Student: The target is a DUF1311 domain-containing protein from the bacterial genus Winogradskyella, and the sequence here may be one domain of it. The starting binder is a helical minibinder of 73 residues.
Target sequence: MRFRIFYKLLFGSMLFGFSQNTKDVGFIKEQTYLKYSEKVDCNNTSGSNFETRICLNIKLRRVDSIMLSKFDKFVNTVNNDSLKSIFLDYQKNWEAERKSISLLKSDGFKGHVEAIIYMSSMVELTKLRLKAIANILDEED
Starting binder sequence: MLSEEEVKELKKAVAALRKKIEKYMSKLSDNKKEAFDDVLEDLELAEEEGNVDLFEQVVQDFENTKKIVKKDQ

In silico complex, binder last:
């Protein structure tokens, strides 16, 4: 009985926490800012937070796409289905960890500043994961 | 660290800029207004933290956002 109550409280807290954690300023407002991405030259910005946020969003999408492509390549080298499943689960949990750490770092900020801190953390953590996967594949990345 | 007088001057400047931003936003469609919500939140953060550098960044962000949002017609 205590375990079932504790589990329900943890699940409810996680669900409520997920609602709070979906306040990914970059993700939630991505559509609003992404429609302006073609108006921003990320090789020559004015240094405004509006432009920095857009360019970080673009960079995050690029590094995330590359990381996921490398992960897929790695998983396809695994011939053991049980082991493949373990790595698929690890990747999913790592993606949740990346988000949680980035939310922690941006906690207490707001506006563009919050989004910039969040996305900078997401980019750096994704680069680290990409390097880890590339090492498994014995590739230089 | 800002002096008490510098904090008062910052609050005065923040209030004036907020009014200017909100006046500009009132002329926009709701979709375009959303592009300025985070400019206003950064302005609030600058005031809360006594951050003059962020306040100056918000001034630049407002002008840059106006240029970009208008061009996206």
């Amino acid at each position: 009985m205590r375990f079932r109550i504790f589990y329900k409280l943890l699940f409810g807290s996680m669900l409520f926490g997920f609602s709070q954690n979906t306040k990914d300023v970059g993700f939630i407002k991505e559509q609003t800012y992404l429609k302006y991405s073609e108006k921003v030259d990320c090789n020559n910005t004015s240094g405004s937070n509006f432009e920095t946020r857009i360019c970080l969003n673009i960079k995050l999408r690029r590094v995330d796409s590359i990381m996921l492509s490398k992960f897929d390549k790695f998983v396809n080298t695994v011939n053991n289905d049980s082991l493949k499943s373990i790595f698929l689960d690890y990747q999913k949990n790592w993606e949740a960890e990346r988000k949680s750490i980035s939310l922690l770092k941006s906690d207490g900020f707001k506006g563009h500043v919050e989004a910039i801190i969040y996305m900078s953390s997401m980019v750096e953590l994704t680069k680290l994961r990409l390097k880890a996967i590339a090492n498994i594949l014995d590739e230089e990345d | 660290m800002l002096s008490e007088e510098e904090v008062k001057e910052l609050k005065k400047a923040v209030a004036a800029l907020r009014k200017k931003i909100e006046k500009y936003m009132s002329k926009l469609s709701d979709n375009k207004k959303e592009a300025f919500d985070d400019v206003l939140e950064d302005l609030e953060l600058a005031e809360e933290e006594g951050n003059v550098d962020l306040f100056e960044q918000v001034v630049q962000d407002f002008e840059n956002t106006k240029k970009i949002v208008k061009k996206d017609q």
Where on the target does the binder sit?

Tutor: On a surface made from helical residues and two loops. The helical part includes Lys29, Thr32, Tyr33, Lys35, Tyr36, Lys39, Asn49, Phe50, Glu51, Arg53, His112 and Val113. The loop part includes Ser46 to Ser48 and Gly108 to Gly111. So the site mixes positive charge, aromatic rings and exposed backbone. The structures and the effects on binding discussed here all come from a prediction model, not from laboratory measurement.

Student: What does the starting binder place there?

Tutor: Its helices 2 and 3. On helix 2, the binder's Asp38 forms salt bridges with the target's Lys29 and Arg53, while Glu44 and Glu48 pair with Lys110. On helix 3, Ile68 lies against Tyr36, Lys39 and Phe50, and Asn64 hydrogen-bonds to Ser48 and Glu51.

Student: Take Glu48 to Tyr on helix 2. Glu48 has that salt bridge with the target's Lys110. Could an aromatic ring do as well?

Tutor: The variant ranks far lower than the starting design, which remains the incumbent. The model finds no trustworthy placement for the binder, so new contacts can't be read. A likely reason is that Tyr lacks the negative charge that answers Lys110.

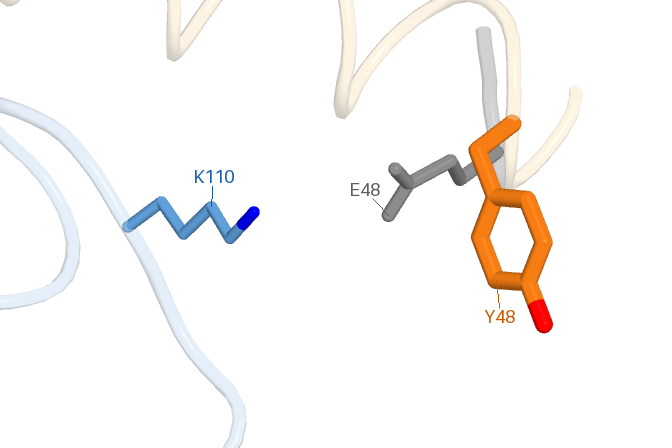
The binder's Glu48 (gray) to Tyr (orange), with the target's Lys110 in blue. Throughout, dashed lines are the polar contacts of just the one model drawn; a bond that most other predictions lack is treated as absent in the text.

Student: Next, two edits together: Ser26 to Lys on helix 1 and Asp37 to Asn on helix 2. Ser26 has no steady contact with the target, and Asp37 only grazes Lys29.

Tutor: This pair is predicted to stabilize the complex, and it becomes the incumbent. Yet neither Lys26 nor Asn37 gains a steady contact with the target. The contacts don't explain the improvement, and neither edit can be credited alone.

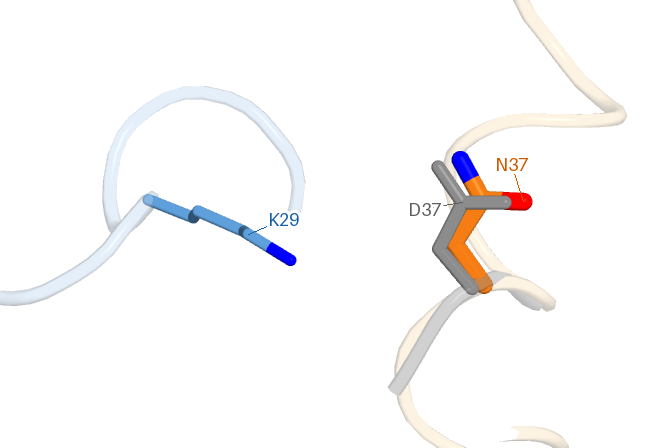
The binder's Asp37 to Asn, with the target's Lys29.

Student: Now Leu45 to Gln on helix 2, with Asn64 to Asp on helix 3. Leu45 rests on the target's Lys110 and Val113. Asn64 hydrogen-bonds to Ser48 and Glu51. Doesn't Asp64 risk repelling Glu51?

Tutor: It does bring like charges close, but the variant ranks higher and is the new incumbent. Gln45 hydrogen-bonds to the backbone of the target's Gly108 and Lys110 and lies against Phe109. Asp64 hydrogen-bonds to Ser46 and Ser48. Some contacts go: Glu41 with Lys110, and Leu54 with Val113. Probably polar side chains suit this exposed backbone and these serines, though the pair doesn't show which edit matters more.

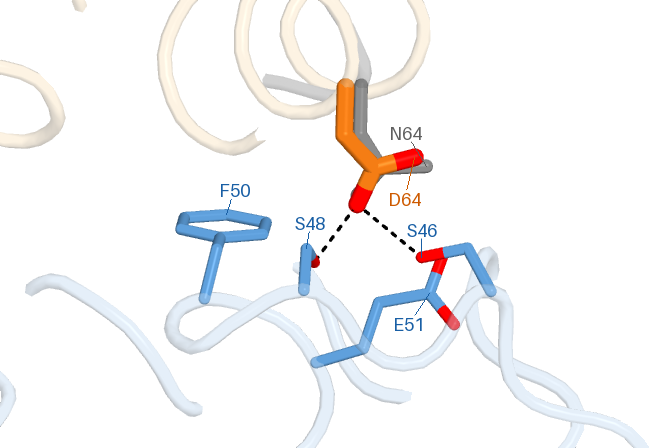
The binder's Asn64 to Asp, with the target's Ser46, Ser48, Phe50 and Glu51.

Student: What about Ala35 to Gly, in the middle of helix 2's contact face? Ala35 makes only slight contact with the target's Thr32, Tyr33, Tyr36 and Phe50.

Tutor: Small as it looks, the edit is predicted to destabilize the complex severely, so the incumbent stays. Gly35 merely grazes Tyr33, and Gln45 loses its hydrogen bond to Gly108. Gly is more flexible than Ala and tends to weaken helices, which may be why a one-methyl change costs so much.

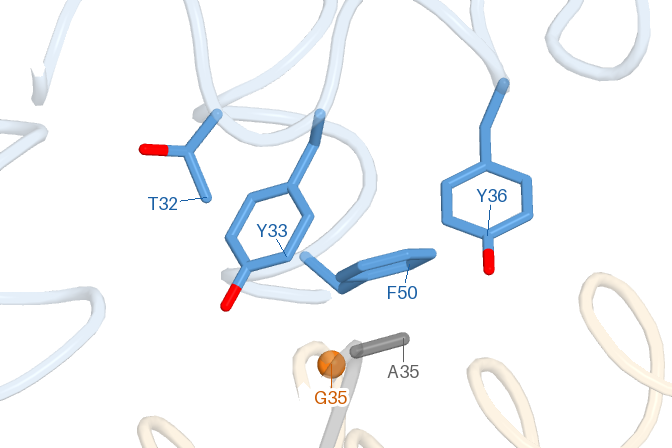
The binder's Ala35 to Gly, with the target's Thr32, Tyr33, Tyr36 and Phe50.

Student: On helix 3, consider Asp61 to Glu with Ile68 to Asn. Asp61 hydrogen-bonds to the target's Asn49, including its backbone, and Ile68 packs among Tyr36, Lys39, Phe50 and Glu51.

Tutor: Together they rank far lower, and the incumbent is unchanged. No reliable pose emerges. Asn68 would put a polar group where a greasy one met two aromatic rings, a plausible cost, but the longer Glu61 could share the blame.

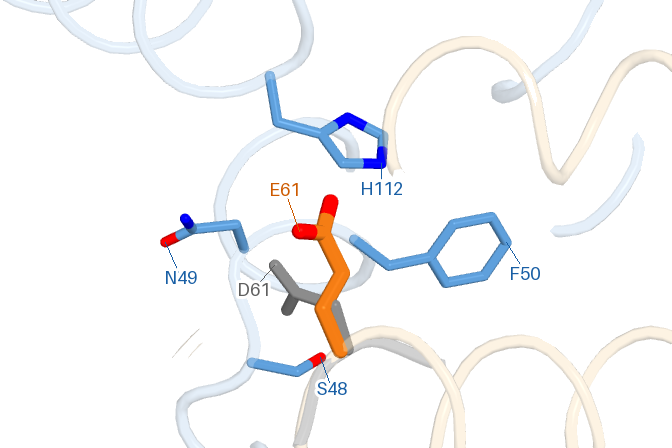
The binder's Asp61 to Glu, laid onto the earlier design's pose, with the target's Ser48, Asn49, Phe50 and His112.

Student: Then Asp38 to Ala with Glu48 to Phe, both on helix 2. Asp38 bridges to the target's Lys29 and Arg53, hydrogen-bonds to Tyr33, and touches Gly111 and His112. Glu48 still pairs with Lys110.

Tutor: This variant also ranks far lower; the incumbent holds. Ala38 keeps only the contact with Gly111 and His112, and Phe48 finds no steady partner. Glu44 also loses its salt bridge with Lys110, although Asp61 gains a hydrogen bond to the backbone of Phe50. The likely cause is lost negative charge facing a positive surface, with the two edits' shares unresolved.

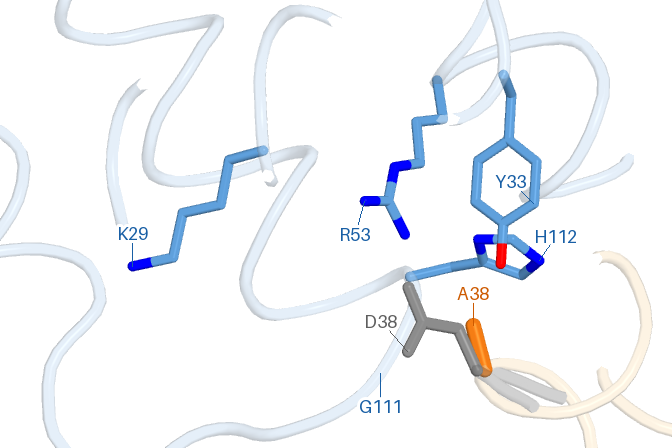
The binder's Asp38 to Ala, with the target's Lys29, Tyr33, Arg53, Gly111 and His112.

Student: Could a subtler change work? Glu34 to Asp on helix 2 keeps the charge, and it comes with Leu54 to Tyr on helix 3. Glu34 hydrogen-bonds to the target's Thr32, and Leu54 grazes Val113.

Tutor: The pair is predicted to destabilize the complex by a large margin, leaving the incumbent in place. Tyr54 does pack on Val113, but Asp34 loses Thr32, perhaps because its side chain is shorter. Elsewhere, Asp38 loses its packing on Tyr33, and Gln45 its hydrogen bond to Gly108. Which edit does the harm isn't clear.

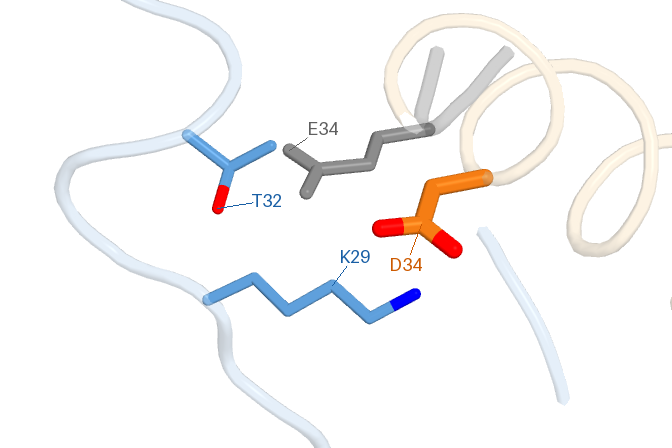
The binder's Glu34 to Asp, with the target's Lys29 and Thr32.

Student: Next come Glu41 to Gln and Gln45 to Lys, one helical turn apart on helix 2. Glu41 has a salt bridge with the target's Lys29 and a hydrogen bond to the backbone of Gly111. Gln45 holds the backbone of Gly108 and Lys110.

Tutor: The variant ranks far lower, with no dependable pose, so the incumbent stands. One edit removes a negative charge and the other adds a positive one, beside a target surface that already carries Lys29 and Lys110. Charge mismatch is the natural suspicion, but the edits aren't separated.

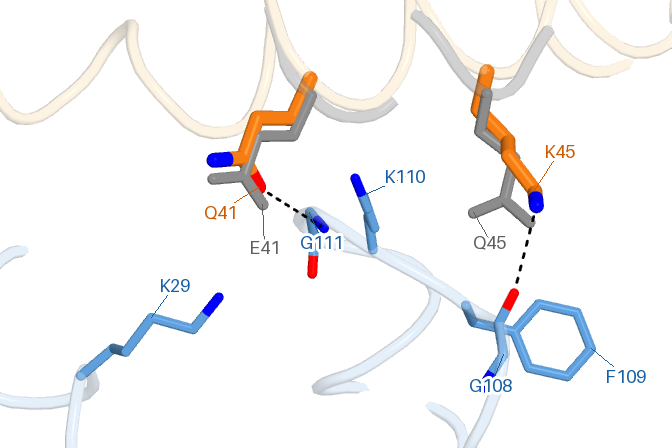
The binder's Glu41 to Gln and Gln45 to Lys, with the target's Lys29, Gly108, Phe109, Lys110 and Gly111.

Student: Asp38 comes up again, this time to Thr, along with Asn31 to Asp near the start of helix 2. Asn31 reaches the target's Lys35 through its own backbone. Could Thr38 keep the hydrogen bond to Tyr33 that Asp38 makes?

Tutor: The model gives no sign of it. The variant ranks far lower without a convincing pose, and the incumbent is kept. Thr is polar but uncharged, so it can't replace the salt bridges to Lys29 and Arg53. That fits the result with Ala38, though both came with a second edit.

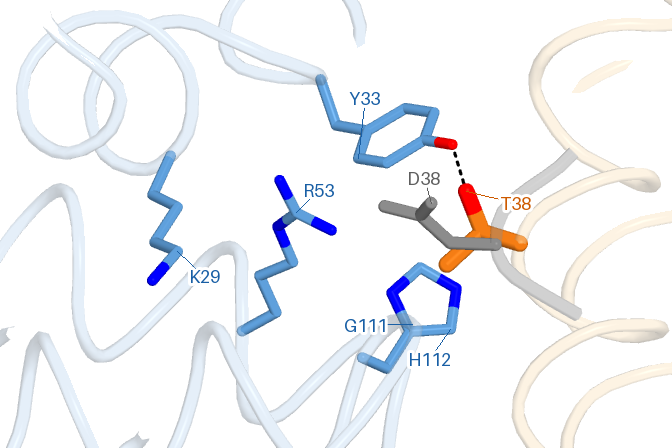
The binder's Asp38 to Thr, with the target's Lys29, Tyr33, Arg53, Gly111 and His112.

Student: Here is a single edit: Gln45 to Glu. Gln45 hydrogen-bonds to the backbone of the target's Gly108 and Lys110 and lies against Phe109. Wouldn't a negative charge near Lys110 help?

Tutor: It ranks lower, though not drastically, and the incumbent remains. Glu45 keeps the hydrogen bond to Lys110's backbone but loses Gly108 and the packing, and Asp42 loses its hydrogen bond to Val113's backbone. Any attraction to Lys110 apparently doesn't repay those losses.

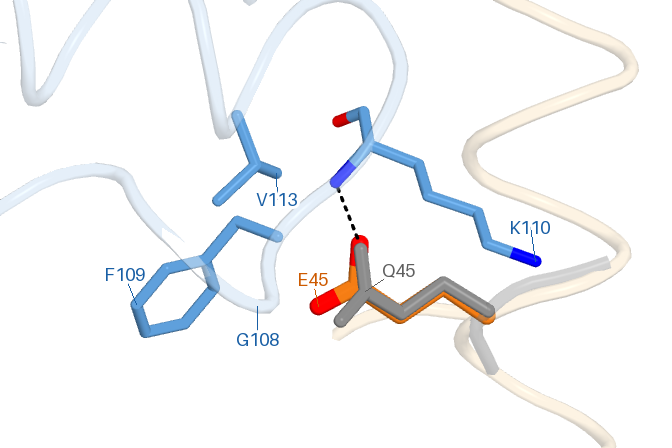
The binder's Gln45 to Glu, with the target's Gly108, Phe109, Lys110 and Val113.

Student: Now two larger side chains: Val39 to Tyr on helix 2 and Thr65 to Met on helix 3. Val39 brushes the target's His112, while Thr65 packs on Phe50.

Tutor: They are predicted to destabilize the complex strongly, so the incumbent doesn't change. With no settled pose, there are no new contacts to compare. Added bulk may not fit in this close-packed region, but either edit could be responsible.

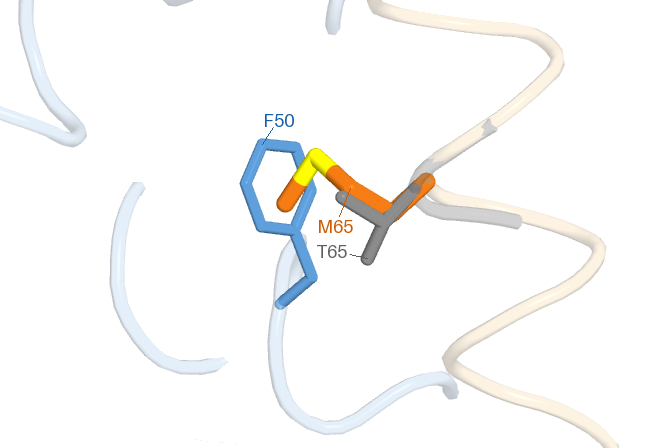
The binder's Thr65 to Met, laid onto the earlier design's pose, with the target's Phe50.

Student: Glu41 to Asp keeps the charge, and Glu48 to Tyr accompanies it. Glu41 pairs with the target's Lys29 and hydrogen-bonds to Gly111's backbone; Glu48 pairs with Lys110.

Tutor: Far lower again, and the incumbent stays. Asp41 shifts to packing on Lys110 and loses both earlier partners, perhaps for want of length. Tyr48 has no steady contact. Since Glu48 to Tyr alone was already very costly in the starting design, it may account for much of this, and Asp41's share is unknown.

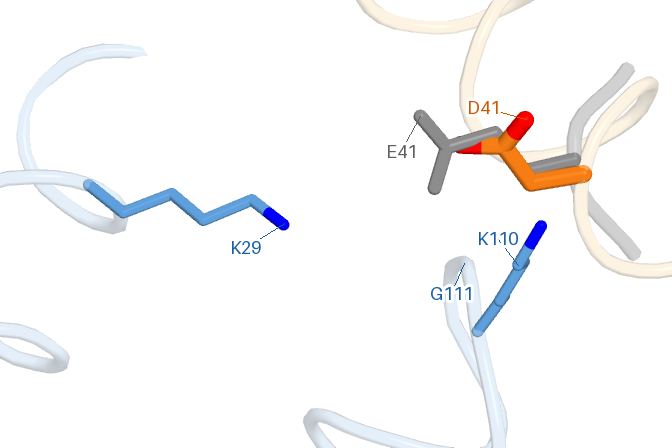
The binder's Glu41 to Asp, with the target's Lys29, Lys110 and Gly111.

Student: Gln60 to Leu on helix 3 is another single edit. Gln60 only grazes the target's Ser46 and Ser48. Is a greasy residue sensible beside serines?

Tutor: The predictions say yes: it ranks higher and becomes the incumbent. Leu60 packs on Ser48. Gln60 made no hydrogen bond there, so little polar contact was at stake, and a hydrophobic side chain probably gains more from simply covering the surface.

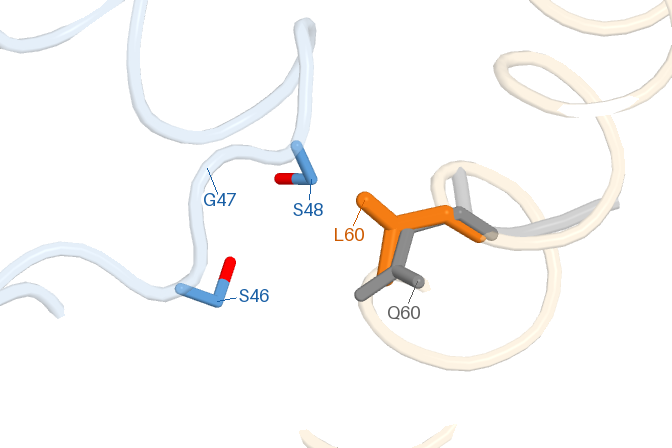
The binder's Gln60 to Leu, with the target's Ser46, Gly47 and Ser48.

Student: With Leu60 in place, try Glu48 to Met and Asp72 to Glu, the latter near the end of helix 3. Glu48 pairs with the target's Lys110, and Asp72 packs on Tyr36.

Tutor: The variant ranks lower, and the incumbent survives. Met48 makes no steady contact, and Glu72 only skims Tyr36 and Lys39. Glu44 loses its salt bridge with Lys110, and Glu41 its hydrogen bond to Gly111. Losing charge opposite Lys110 is again a likely factor, but Glu72 may contribute.

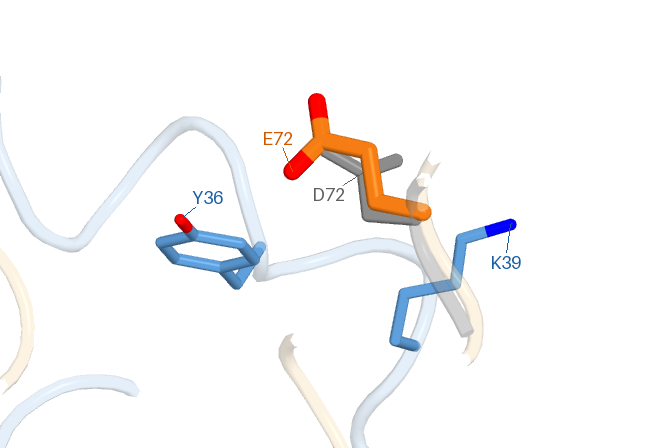
The binder's Asp72 to Glu, with the target's Tyr36 and Lys39.

Student: If Gly35 is too small, what about Ala35 to Phe, with Asp72 to Glu again? Ala35 lightly touches Thr32, Tyr33, Tyr36 and Phe50 on the target, and Asp72 packs on Tyr36.

Tutor: It ranks far lower, so the incumbent is retained. Phe35 packs on all four of those target residues, yet Asn31 loses its hydrogen bond to Lys35 and Asp38 its packing on Tyr33. Glu72 has no steady contact. Phe35 may be too bulky, pushing neighbors out of place, though the paired edit leaves doubt.

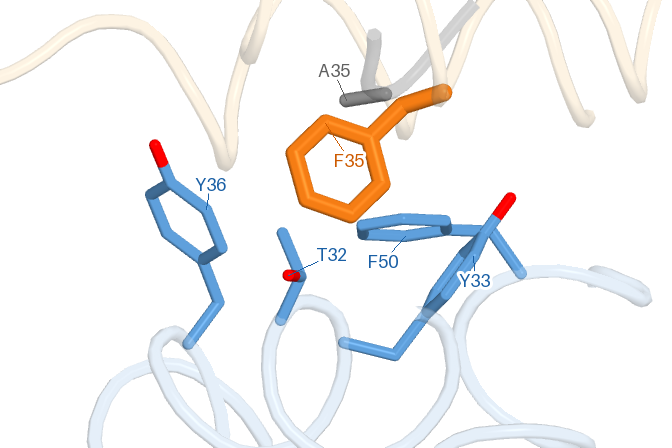
The binder's Ala35 to Phe, with the target's Thr32, Tyr33, Tyr36 and Phe50.

Student: Asp64 to Asn would remove the like charge near the target's Glu51. Asp64 hydrogen-bonds to Ser46 and Ser48. Does the swap bring relief?

Tutor: No, it ranks far lower, without a credible pose, and the incumbent stays. This single edit shows that Asp64 matters in the present design. Its charge probably suits the two serines well enough to outweigh Glu51. The starting design did hold a pose with Asn64, so the effect may depend on the surrounding residues.

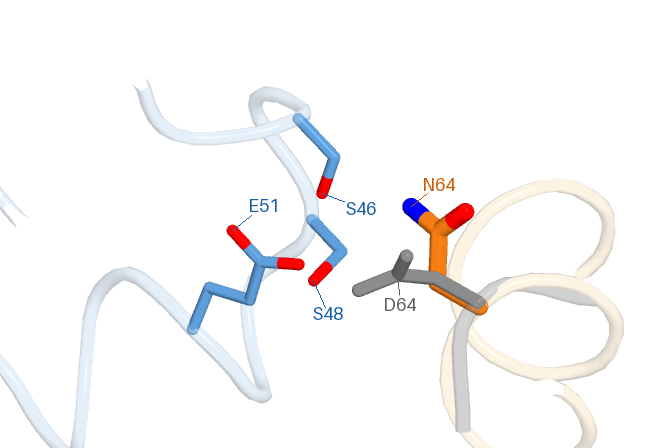
The binder's Asp64 to Asn, laid onto the earlier design's pose, with the target's Ser46, Ser48 and Glu51.

Student: What of Asp72 to Met alone? Asp72 packs on the target's Tyr36, and Met might cover that ring better.

Tutor: It ranks lower, and the incumbent is unchanged. Met72 still packs on Tyr36, and Lys71 even gains packing on Lys39. The contacts don't explain the drop.

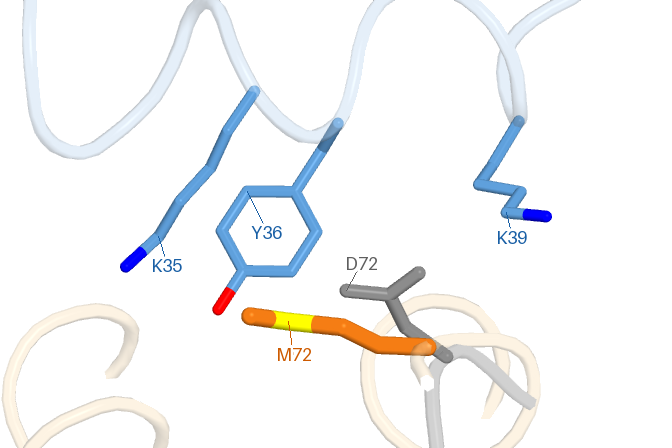
The binder's Asp72 to Met, with the target's Lys35, Tyr36 and Lys39.

Student: Then Ala35 to Leu, with Lys71 to Gly on helix 3. Ala35 touches its four target neighbors lightly, and Lys71 grazes Lys39.

Tutor: This is predicted to destabilize the complex, less severely than the Phe35 variant, and the incumbent stays. Leu35 packs on Tyr33 and Tyr36, and Gly71 hydrogen-bonds to Lys39 through its backbone. But Asn31 loses Lys35, Asp38 loses its packing on Tyr33, and Val69 loses Tyr36. Extra bulk at 35 again seems to disturb its neighbors, with Gly71 a possible contributor.

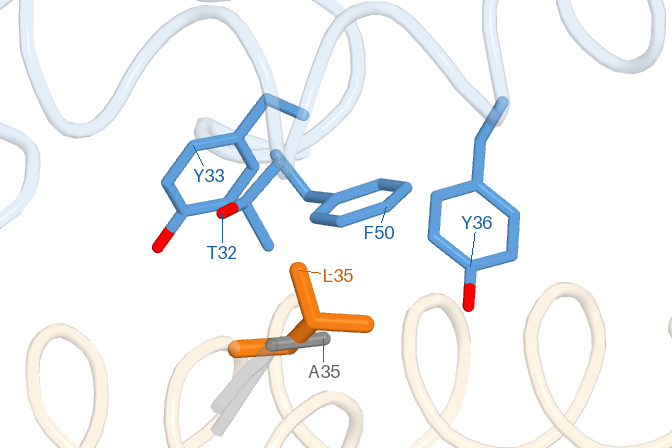
The binder's Ala35 to Leu, with the target's Thr32, Tyr33, Tyr36 and Phe50.

Student: Finally for helix 3, Gln57 to Tyr with Leu60 back to Gln. Gln57 hydrogen-bonds to the backbone of the target's Gly47 and packs on Asn49; Leu60 packs on Ser48.

Tutor: The pair ranks far lower, with no firm pose, so the incumbent stands. Gln60 was present in the previous incumbent, which ranked only plainly lower than this one. The much larger fall therefore points to Tyr57, which is bulkier and may not fit where Gln57 reached the loop.

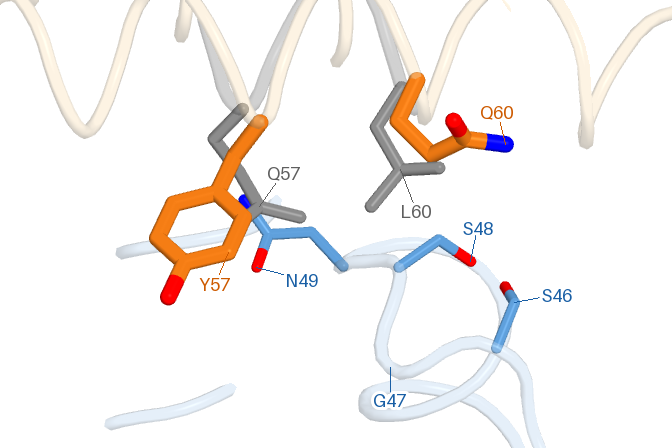
The binder's Gln57 to Tyr and Leu60 to Gln, with the target's Ser46, Gly47, Ser48 and Asn49.

Student: So which design is best overall?

Tutor: The incumbent carrying Lys26, Asn37, Gln45, Leu60 and Asp64. It ranks far higher than the starting design.
Final binder sequence: MLSEEEVKELKKAVAALRKKIEKYMKKLSDNKKEAFNDVLEDLEQAEEEGNVDLFEQVVLDFEDTKKIVKKDQ

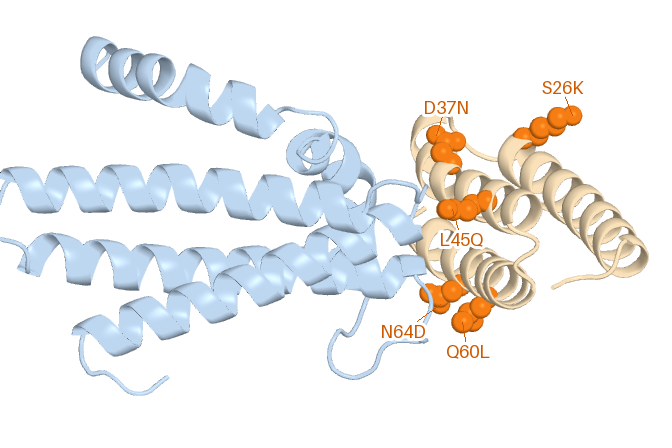
The whole final complex, with the target in pale blue, the binder in pale orange and the side chains that differ from the start as orange spheres.

Student: What does this target want from a binder?

Tutor: The predictions favor negative charge on helix 2, facing the target's Lys29, Arg53 and Lys110. Keep Glu48: Tyr fails there alone, and Phe and Met fare badly in pairs. Keep Asp38 too, and probably Glu41 and Glu34 at full length, though those three were only tested alongside other edits. Position 35 wants Ala: Gly is clearly costly, and Leu and Phe look too large.

Near the 108 to 111 loop, position 45 favors neutral, polar Gln over Glu, and probably over Lys. Near the 46 to 48 loop, the predictions favor Asp64 for the serines, Leu60 for cover, and Gln57 rather than a bulky Tyr. Ile68 sits well against Tyr36 and Phe50, and Asp61 against Asn49, but their joint test can't rank them. Asp72 is best left alone, for reasons the contacts don't reveal.

Avoid trading charge for aromatic bulk, and don't assume more contact means a better design: Phe35 gains packing and still ranks far lower. Asp42, Glu44 and Val69 also touch the target, but no edit tests them directly.